Interviewer: The target is an RNase H type-1 domain-containing protein from Companilactobacillus: MIKLYTDAGLNSNLNLAATAYVIKYNDQTINRVQPQNPTDNHYLEFLALKLALDELLEHNWNSDILFIHSDSKILTDSIDKKYSKHYQTILDDILKQLTNFPSYFVKHIADKDNRSAHSLVHHELIKLRK

The starting nanobody, numbered sequentially along its chain, is: QVQLVESGGGSVQAGGSLRLSCAASGSISSIVLLGWFRQAPGKEREGVAALNLDRGSEYYANSVKGRFTVSLDNAKNTVYLQMNSLKPEDTALYYCAAIEKRRTRGGTSNFEIYWGQGTQVTVSA

Here is the predicted structure of the unmutated complex.
Amino acid sequence: MIKLYTDAGLNSNLNLAATAYVIKYNDQTINRVQPQNPTDNHYLEFLALKLALDELLEHNWNSDILFIHSDSKILTDSIDKKYSKHYQTILDDILKQLTNFPSYFVKHIADKDNRSAHSLVHHELIKLRK
Amino acid sequence: QVQLVESGGGSVQAGGSLRLSCAASGSISSIVLLGWFRQAPGKEREGVAALNLDRGSEYYANSVKGRFTVSLDNAKNTVYLQMNSLKPEDTALYYCAAIEKRRTRGGTSNFEIYWGQGTQVTVSA
């Protein structure tokens, strides 16, 4: 089973943004965090997932069931409905990537249950203040 | 709630066969995936074989393709795993799993995984 955790963060006062994801698969853990152009915080949640799916497909890690966890209700609802009023373009990219998996499931989780991805974003935003 | 009861685990020599059974009961109308996962000591739990009830398709891990077969008896709500040509690396605790797709009260999309207690499969060289 492929376990994926994504998060994003925006500090609009300081004009700083980051995306992060944690992939757990084949007794490996991949942690990624990237500074991003500051933009809509909901868009950044979609971007975090898109980047995670890019890495999974680059590794050819698409032959097992994918379990996606996010604390973004807009992201998880949009994937379930296959519709987003404001984010349909990036959602369509995500849905296309997801067709490469035998099955996938999306779970909305509380912030406290997303600690690994949240900590990566938090640390990156602190680092970027410098 | 979904209850899952596995049976059919045991010890066999390499090249042998076993058949695992999992009887599902409770609120099963929302189940979208029913199948088998395994966990070897010190390893992450991995998917083995499953039925995707939404798409009507079967999933097999690459390591078991051609050796394992998943099937469903709808009348008994029982999923089976036929394991042939067993190898020492198939040694694990095998779990039956059912995945329910839900919406929360706020309309949030979600899933729940129901696990059986597991049945031990041991393959000796």

Designer: All structures here, and all judgments of binding, are computed rather than measured.

Interviewer: Give me a verdict on the binder's Phe111 to Val, in CDR3: tighter, looser or the same?

Designer: Looser, by prediction. The ring lies against the target's strand residues Phe67, Phe105, Val106 and Lys107, while valine reaches only Phe67. The salt bridge from binder Arg103 to target Asp80 also goes. The patch seems to suit a broad aromatic face, so we keep the starting design.

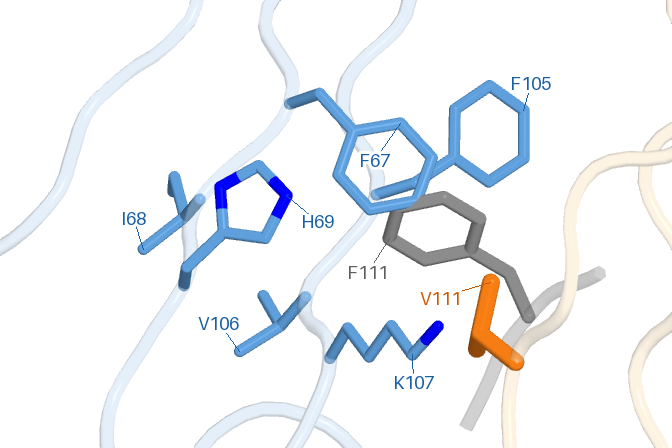
Phe111 to Val, with the old side chain gray, the new one orange, and target residues including Phe67, Phe105 and Lys107 blue. Each close-up shows one of several predicted models, with close polar atoms joined by dashes; a bond that most other predictions lack is treated as absent in the text.

Interviewer: Would Gly107 to Leu, in the same loop, tighten or loosen the grip?

Designer: Likely neither, the prediction says. Glycine only grazes the target's Asp77, and leucine only grazes Asp77 and Lys73. The added bulk apparently finds little to rest on, and it isn't kept.

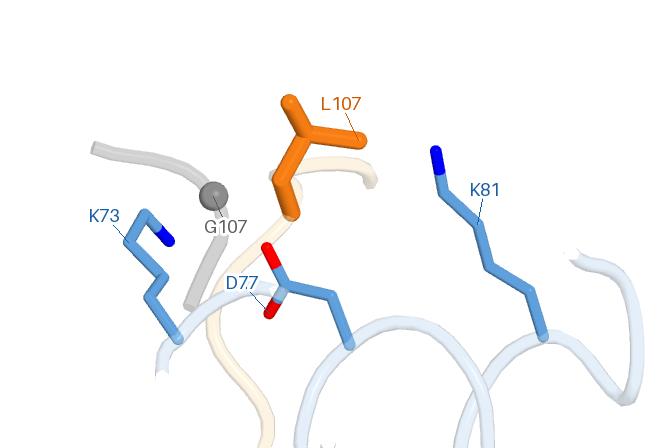
Gly107 to Leu, near target Lys73, Asp77 and Lys81.

Interviewer: Before I order Tyr59 to Trp in CDR2, with Ile99 to Tyr and Phe111 to Tyr in CDR3, do they hurt binding?

Designer: Yes, predicted binding suffers badly. Tyr59 hydrogen-bonds to the target's Ser63 backbone and Asp64, while Ile99 and Phe111 both lean on its Phe67 and Phe105. The variant has no reliable bound arrangement. Enlarging all three may crowd the interface, but I can't single one out.

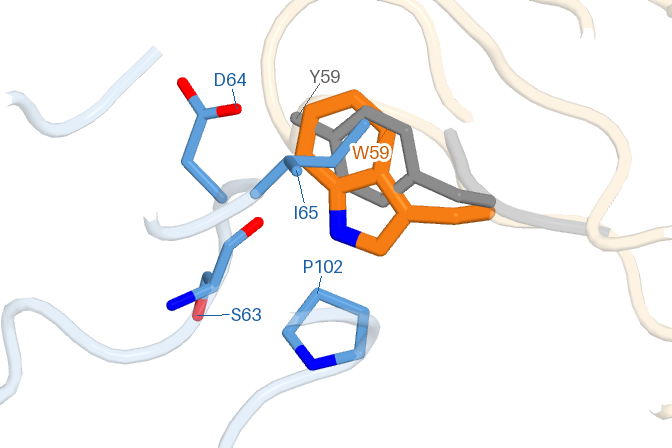
Tyr59 to Trp, overlaid on the earlier pose, beside target Ser63, Asp64, Ile65 and Pro102.

Interviewer: Hypothetically, would Tyr59 to Lys, with Ser109 to Ile and Asn110 to Tyr in CDR3, make this binder worse or better?

Designer: Far worse, as modelled, and its placement becomes uncertain. Ser109 hydrogen-bonds to Asp80 on a target helix, which an isoleucine side chain cannot do. The ring at 59 goes too, as does the asparagine resting on target Lys107. Any of these could matter.

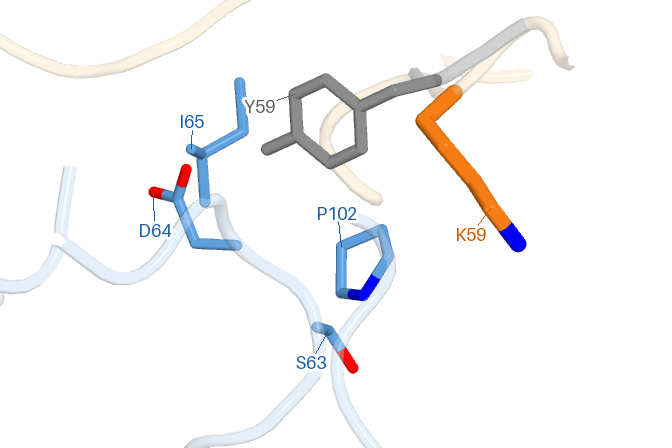
Tyr59 to Lys, superimposed on the earlier pose, with target Ser63, Asp64, Ile65 and Pro102.

Interviewer: Your verdict on the binder's Gly107 to Ala: tighter, looser or the same?

Designer: About the same, computationally. Alanine meets the target's Lys81 and binder Ser109 gains contact with target Thr76, but binder Thr108 leaves target His108. These may cancel out, and glycine stays.

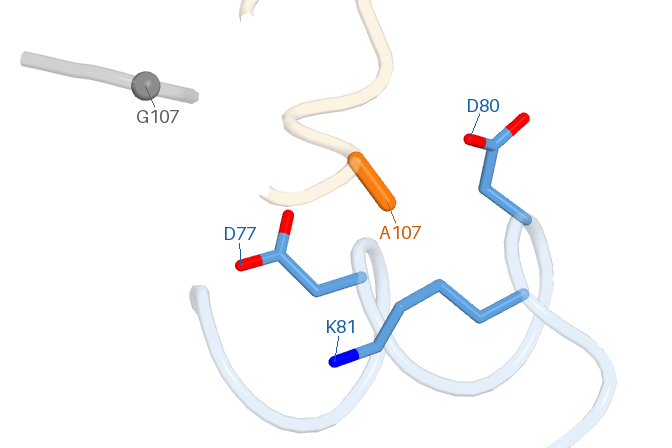
Gly107 to Ala, with the old binder laid onto the new pose, near target Asp77, Asp80 and Lys81.

Interviewer: Would Gly106 to Ser, Phe111 to Gly and Glu112 to Asp, all in CDR3, tighten or loosen the grip?

Designer: They are predicted to loosen it greatly. Originally, the Gly106 backbone bonds to target Lys73, and Glu112 forms a salt bridge with target Lys107. No trustworthy complex emerges afterward. Removing the Phe111 ring is a plausible cause, given the valine result, though this step doesn't isolate it.

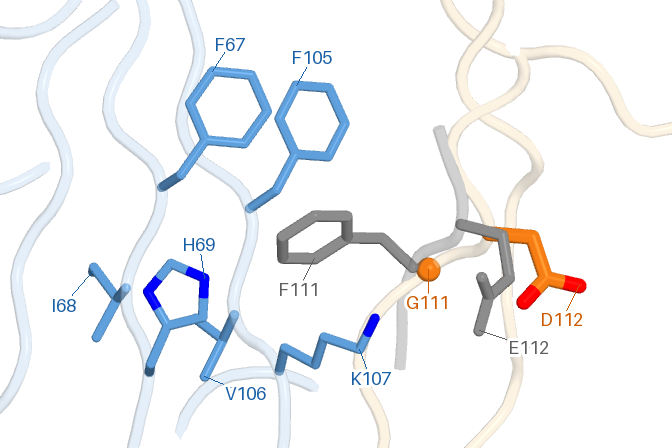
Phe111 to Gly and Glu112 to Asp, overlaid on the earlier pose, by target Phe67, Phe105 and Lys107.

Interviewer: Before the binder's Asn52 to Glu, Tyr59 to Arg and Phe111 to Met go on the order sheet, do they hurt?

Designer: Yes, severely, in the prediction. Asn52 in CDR2 hydrogen-bonds to target Ser103. This step puts charges at two neutral contact positions and removes two aromatic rings. The new contacts can't be placed reliably, nor the blame divided.

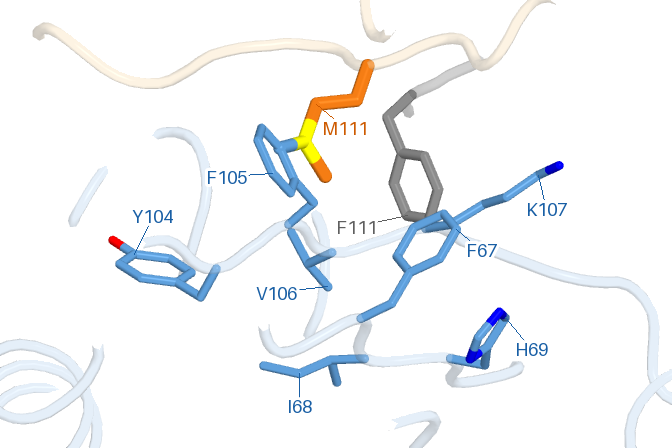
Phe111 to Met, with target residues including Phe67, Phe105, Val106 and Lys107.

Interviewer: Would Glu112 to Phe alone make the binder worse or better?

Designer: Much worse, by computation. Phenylalanine cannot pair with the positive charge of target Lys107, and the variant finds no convincing fit. The cause could be the lost charge or a bulky ring that the loop accommodates poorly.

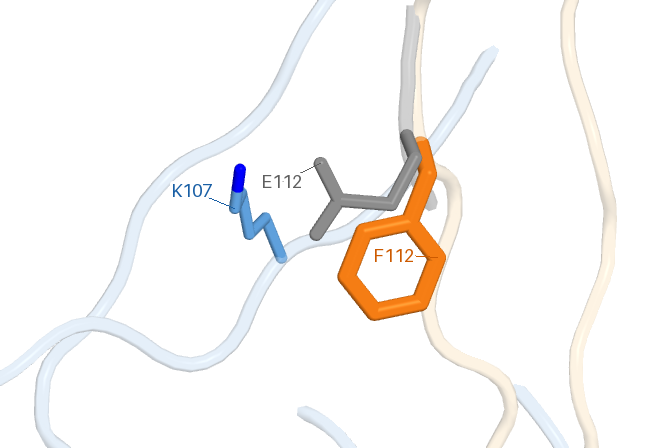
Glu112 to Phe, laid over the earlier pose, beside target Lys107.

Interviewer: Give me a verdict on the binder's Phe111 to Leu.

Designer: Far looser, by prediction, with no dependable position against the target's Phe67 and Phe105. Being hydrophobic seems insufficient here, and the flat ring probably matters. The contacts don't explain why leucine fares worse than the smaller valine.

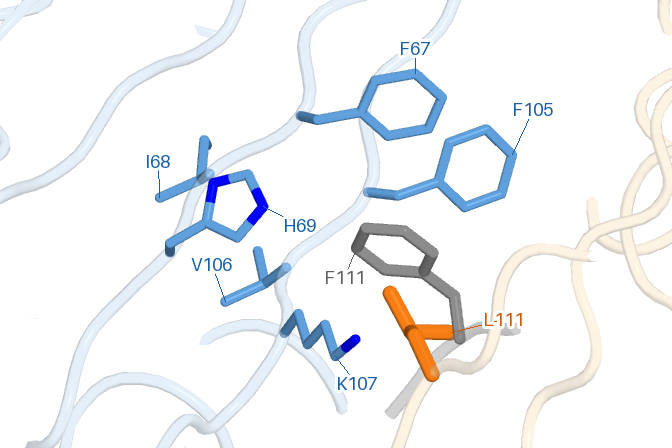
Phe111 to Leu, among target Phe67, Phe105, Val106 and Lys107.

Interviewer: Would the binder's Ile99 to Val tighten or loosen its hold?

Designer: Neither, most likely, going by the model. Valine is one carbon smaller but still reaches target Phe67 and Phe105, and binder Phe111 picks up target His69. The trim appears tolerated, but the starting sequence remains the best design so far.

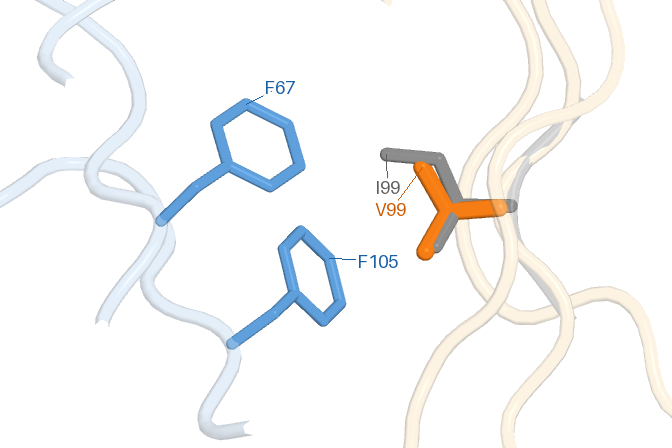
Ile99 to Val, against target Phe67 and Phe105.

Interviewer: Before I order the binder's Gly106 to Asn, does it hurt?

Designer: No, it's predicted to be essentially neutral. The backbone hydrogen bond to target Lys73 gives way to a glancing contact, which suggests that bond contributes little. The change isn't carried forward.

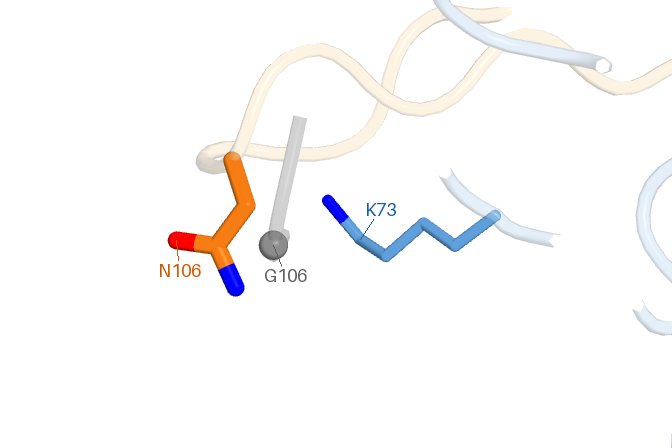
Gly106 to Asn, next to target Lys73.

Interviewer: Suppose CDR3 had Gly107 to Arg, Asn110 to Tyr and Phe111 to Gln. Worse or better?

Designer: Far worse, in the model, which can't settle on a binding position. A polar amide replaces the ring on the target's Phe67 and Phe105, so the result fits the other losses at 111. The two bulkier neighbours may also contribute.

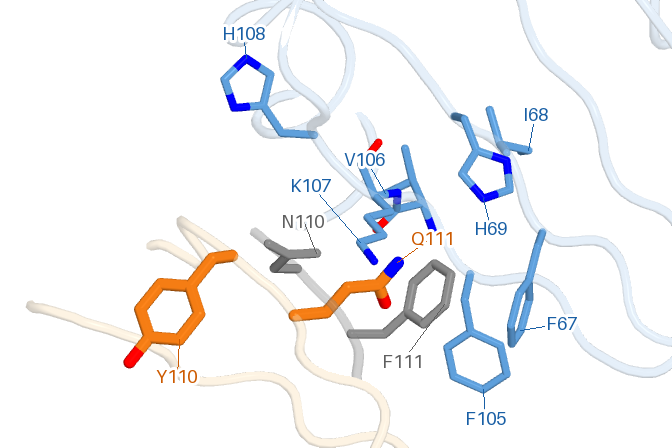
Phe111 to Gln and Asn110 to Tyr, near target Phe67, Phe105, Lys107 and His108.

Interviewer: Tighter, looser or the same for CDR2's Tyr59 to Asn?

Designer: Looser, by prediction. Tyrosine bonds to the target's Ser63 backbone and Asp64 while lying against Asp64, Ile65 and Pro102. Asparagine keeps only the Pro102 contact. It can form hydrogen bonds, but is probably too short to make these.

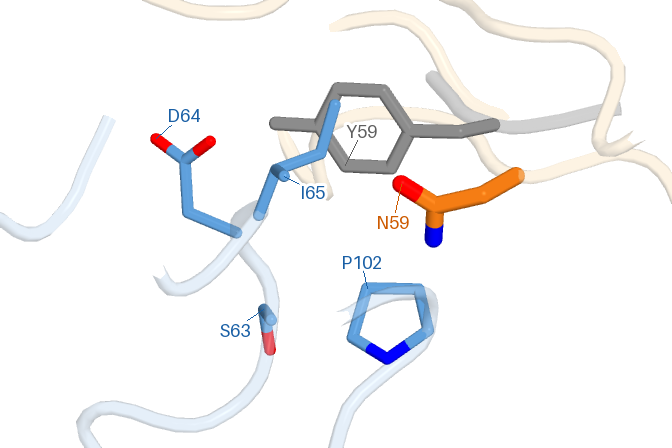
Tyr59 to Asn, with target Ser63, Asp64, Ile65 and Pro102.

Interviewer: Would the binder's Ile99 to Trp tighten or loosen the grip?

Designer: Loosen it sharply, as computed, leaving no credible complex. Isoleucine and valine both fit against target Phe67 and Phe105, so I infer there is too little room for tryptophan's double ring.

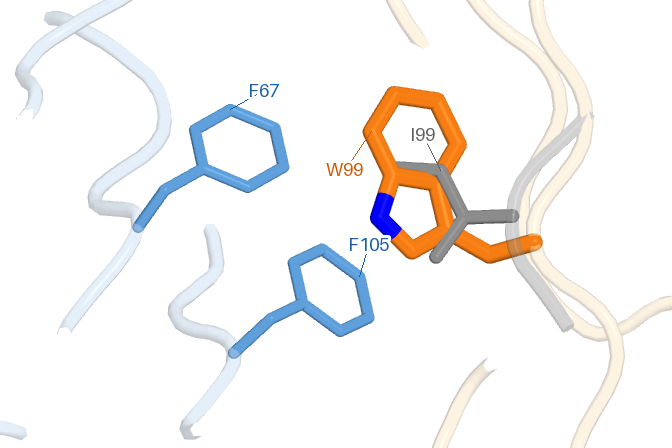
Ile99 to Trp, overlaid on the earlier pose, at target Phe67 and Phe105.

Interviewer: Before I put CDR3's Arg103 to Gly, Ser109 to Gln and Asn110 to Phe on the order sheet, do they hurt?

Designer: Yes, predicted binding drops steeply, and the placement is again unreliable. Arg103 and Ser109 both hold target Asp80, by a salt bridge and a hydrogen bond. Glycine removes the charge, glutamine may be too long, and phenylalanine adds bulk beside target Lys107. Their effects can't be separated.

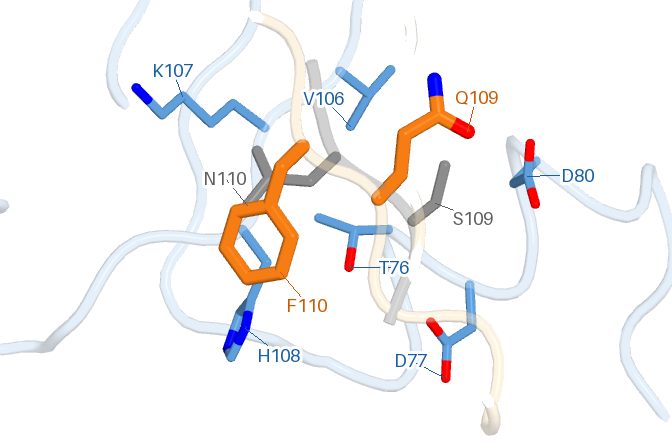
Ser109 to Gln and Asn110 to Phe, near target Asp77, Asp80, Lys107 and His108.

Interviewer: Hypothetically, would CDR3's Thr108 to Glu make the binder worse or better?

Designer: Far better, by prediction. Threonine simply rests on the target's His108, whereas glutamate keeps that contact and adds a hydrogen bond, presumably through its longer reach. Binder Arg103 gains a salt bridge to target Asp77, despite nearing the like charge of Lys73, and the binder's Gly107 backbone bonds to that lysine.

Binder Ser109 loses its packing against target Asp80, and binder Glu112 loses its bridge to target Lys107, so that bridge looks dispensable here. The gain may reflect the whole loop resettling. This becomes the best design so far.

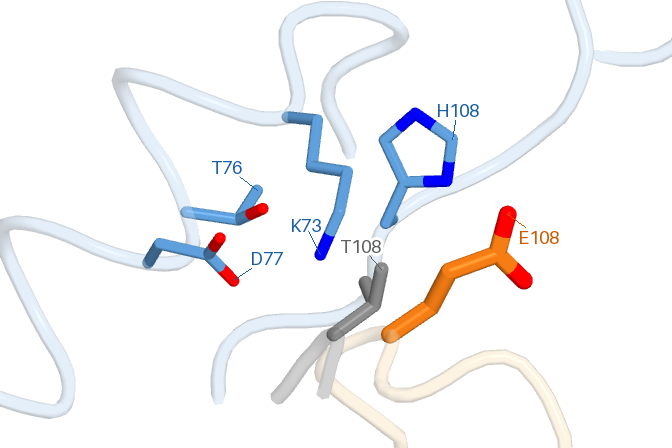
Thr108 to Glu, with target Lys73, Thr76, Asp77 and His108.

Interviewer: On that design, give me a verdict on Lys101 to Arg, Glu108 to Met and Asn110 to Ser, all in CDR3.

Designer: Tighter, as modelled. Lysine at 101 pairs with target Asp80, while arginine instead bonds to the target's Tyr104 backbone and lies against Phe105. Methionine gives up the hydrogen bond to target His108 but rests on both His108 and Lys73, hinting that reach matters more than charge there. Serine, like asparagine, only brushes target Val106 and Lys107.

Some contacts go, including the bond from binder Asn52 to target Ser103. No single change can take the credit, and all three carry forward.

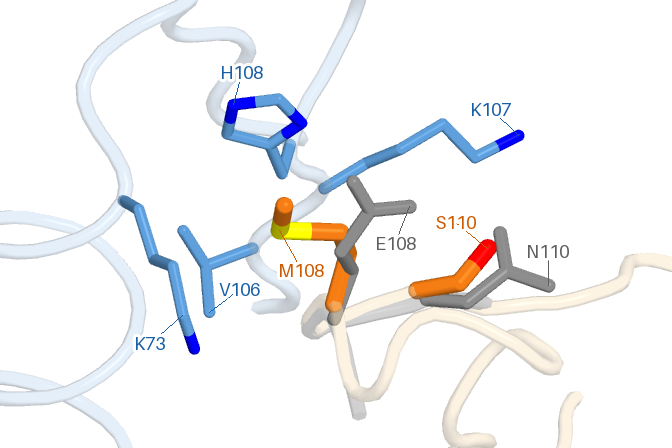
Glu108 to Met and Asn110 to Ser, beside target Lys73, Val106, Lys107 and His108.

Interviewer: Would Val32 to Ser, in CDR1, tighten or loosen the grip?

Designer: Tighten it, the prediction says. Both side chains touch target Phe105. Serine is smaller and more polar, but the contacts don't explain the gain. The change is kept.

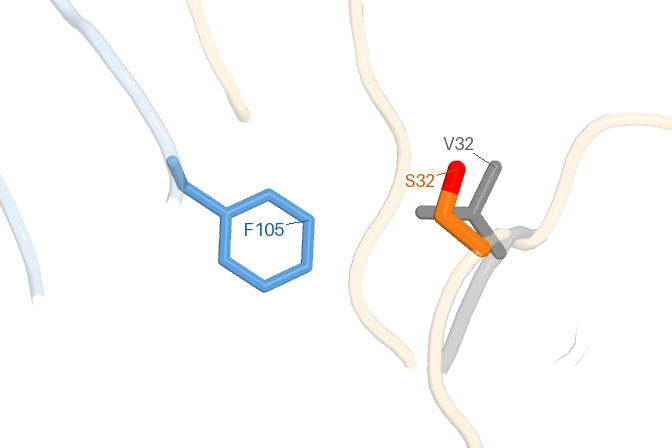
Val32 to Ser, against target Phe105.

Interviewer: Which design comes out best overall?

Designer: The one with Val32 to Ser, Lys101 to Arg, Thr108 to Met and Asn110 to Ser. It is predicted to bind far better than the start, with a confidently modelled interface: QVQLVESGGGSVQAGGSLRLSCAASGSISSISLLGWFRQAPGKEREGVAALNLDRGSEYYANSVKGRFTVSLDNAKNTVYLQMNSLKPEDTALYYCAAIERRRTRGGMSSFEIYWGQGTQVTVSA

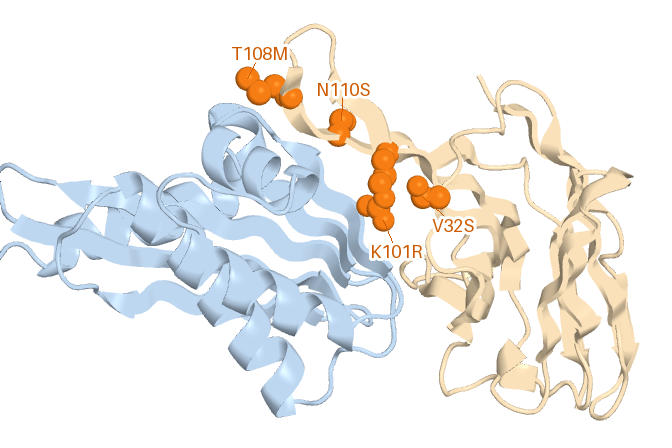
The final complex, with the target pale blue, the binder pale orange, and side chains that differ from the start as orange spheres.

Interviewer: So what does this target want from a binder?

Designer: The predictions favor a close fit over the target's Phe67 and Phe105, with phenylalanine at binder position 111 and a compact branched side chain, isoleucine or valine, at 99. They favor tyrosine at 59, reaching target Ser63 and Asp64, and a long, flexible side chain at 108 against target His108. Binder Arg103 and Ser109 hold the acidic helix at Asp80, and Arg101 adds contact with target Phe105, though none of the three is tested alone. Serine is preferred over valine at 32.

The predictions argue against replacing the binder's Phe111 or Tyr59, and against aromatic rings at 99 or 112. Rings at 110 are suspect too, but appear only alongside other changes. The single changes at binder positions 106 and 107 make little predicted difference.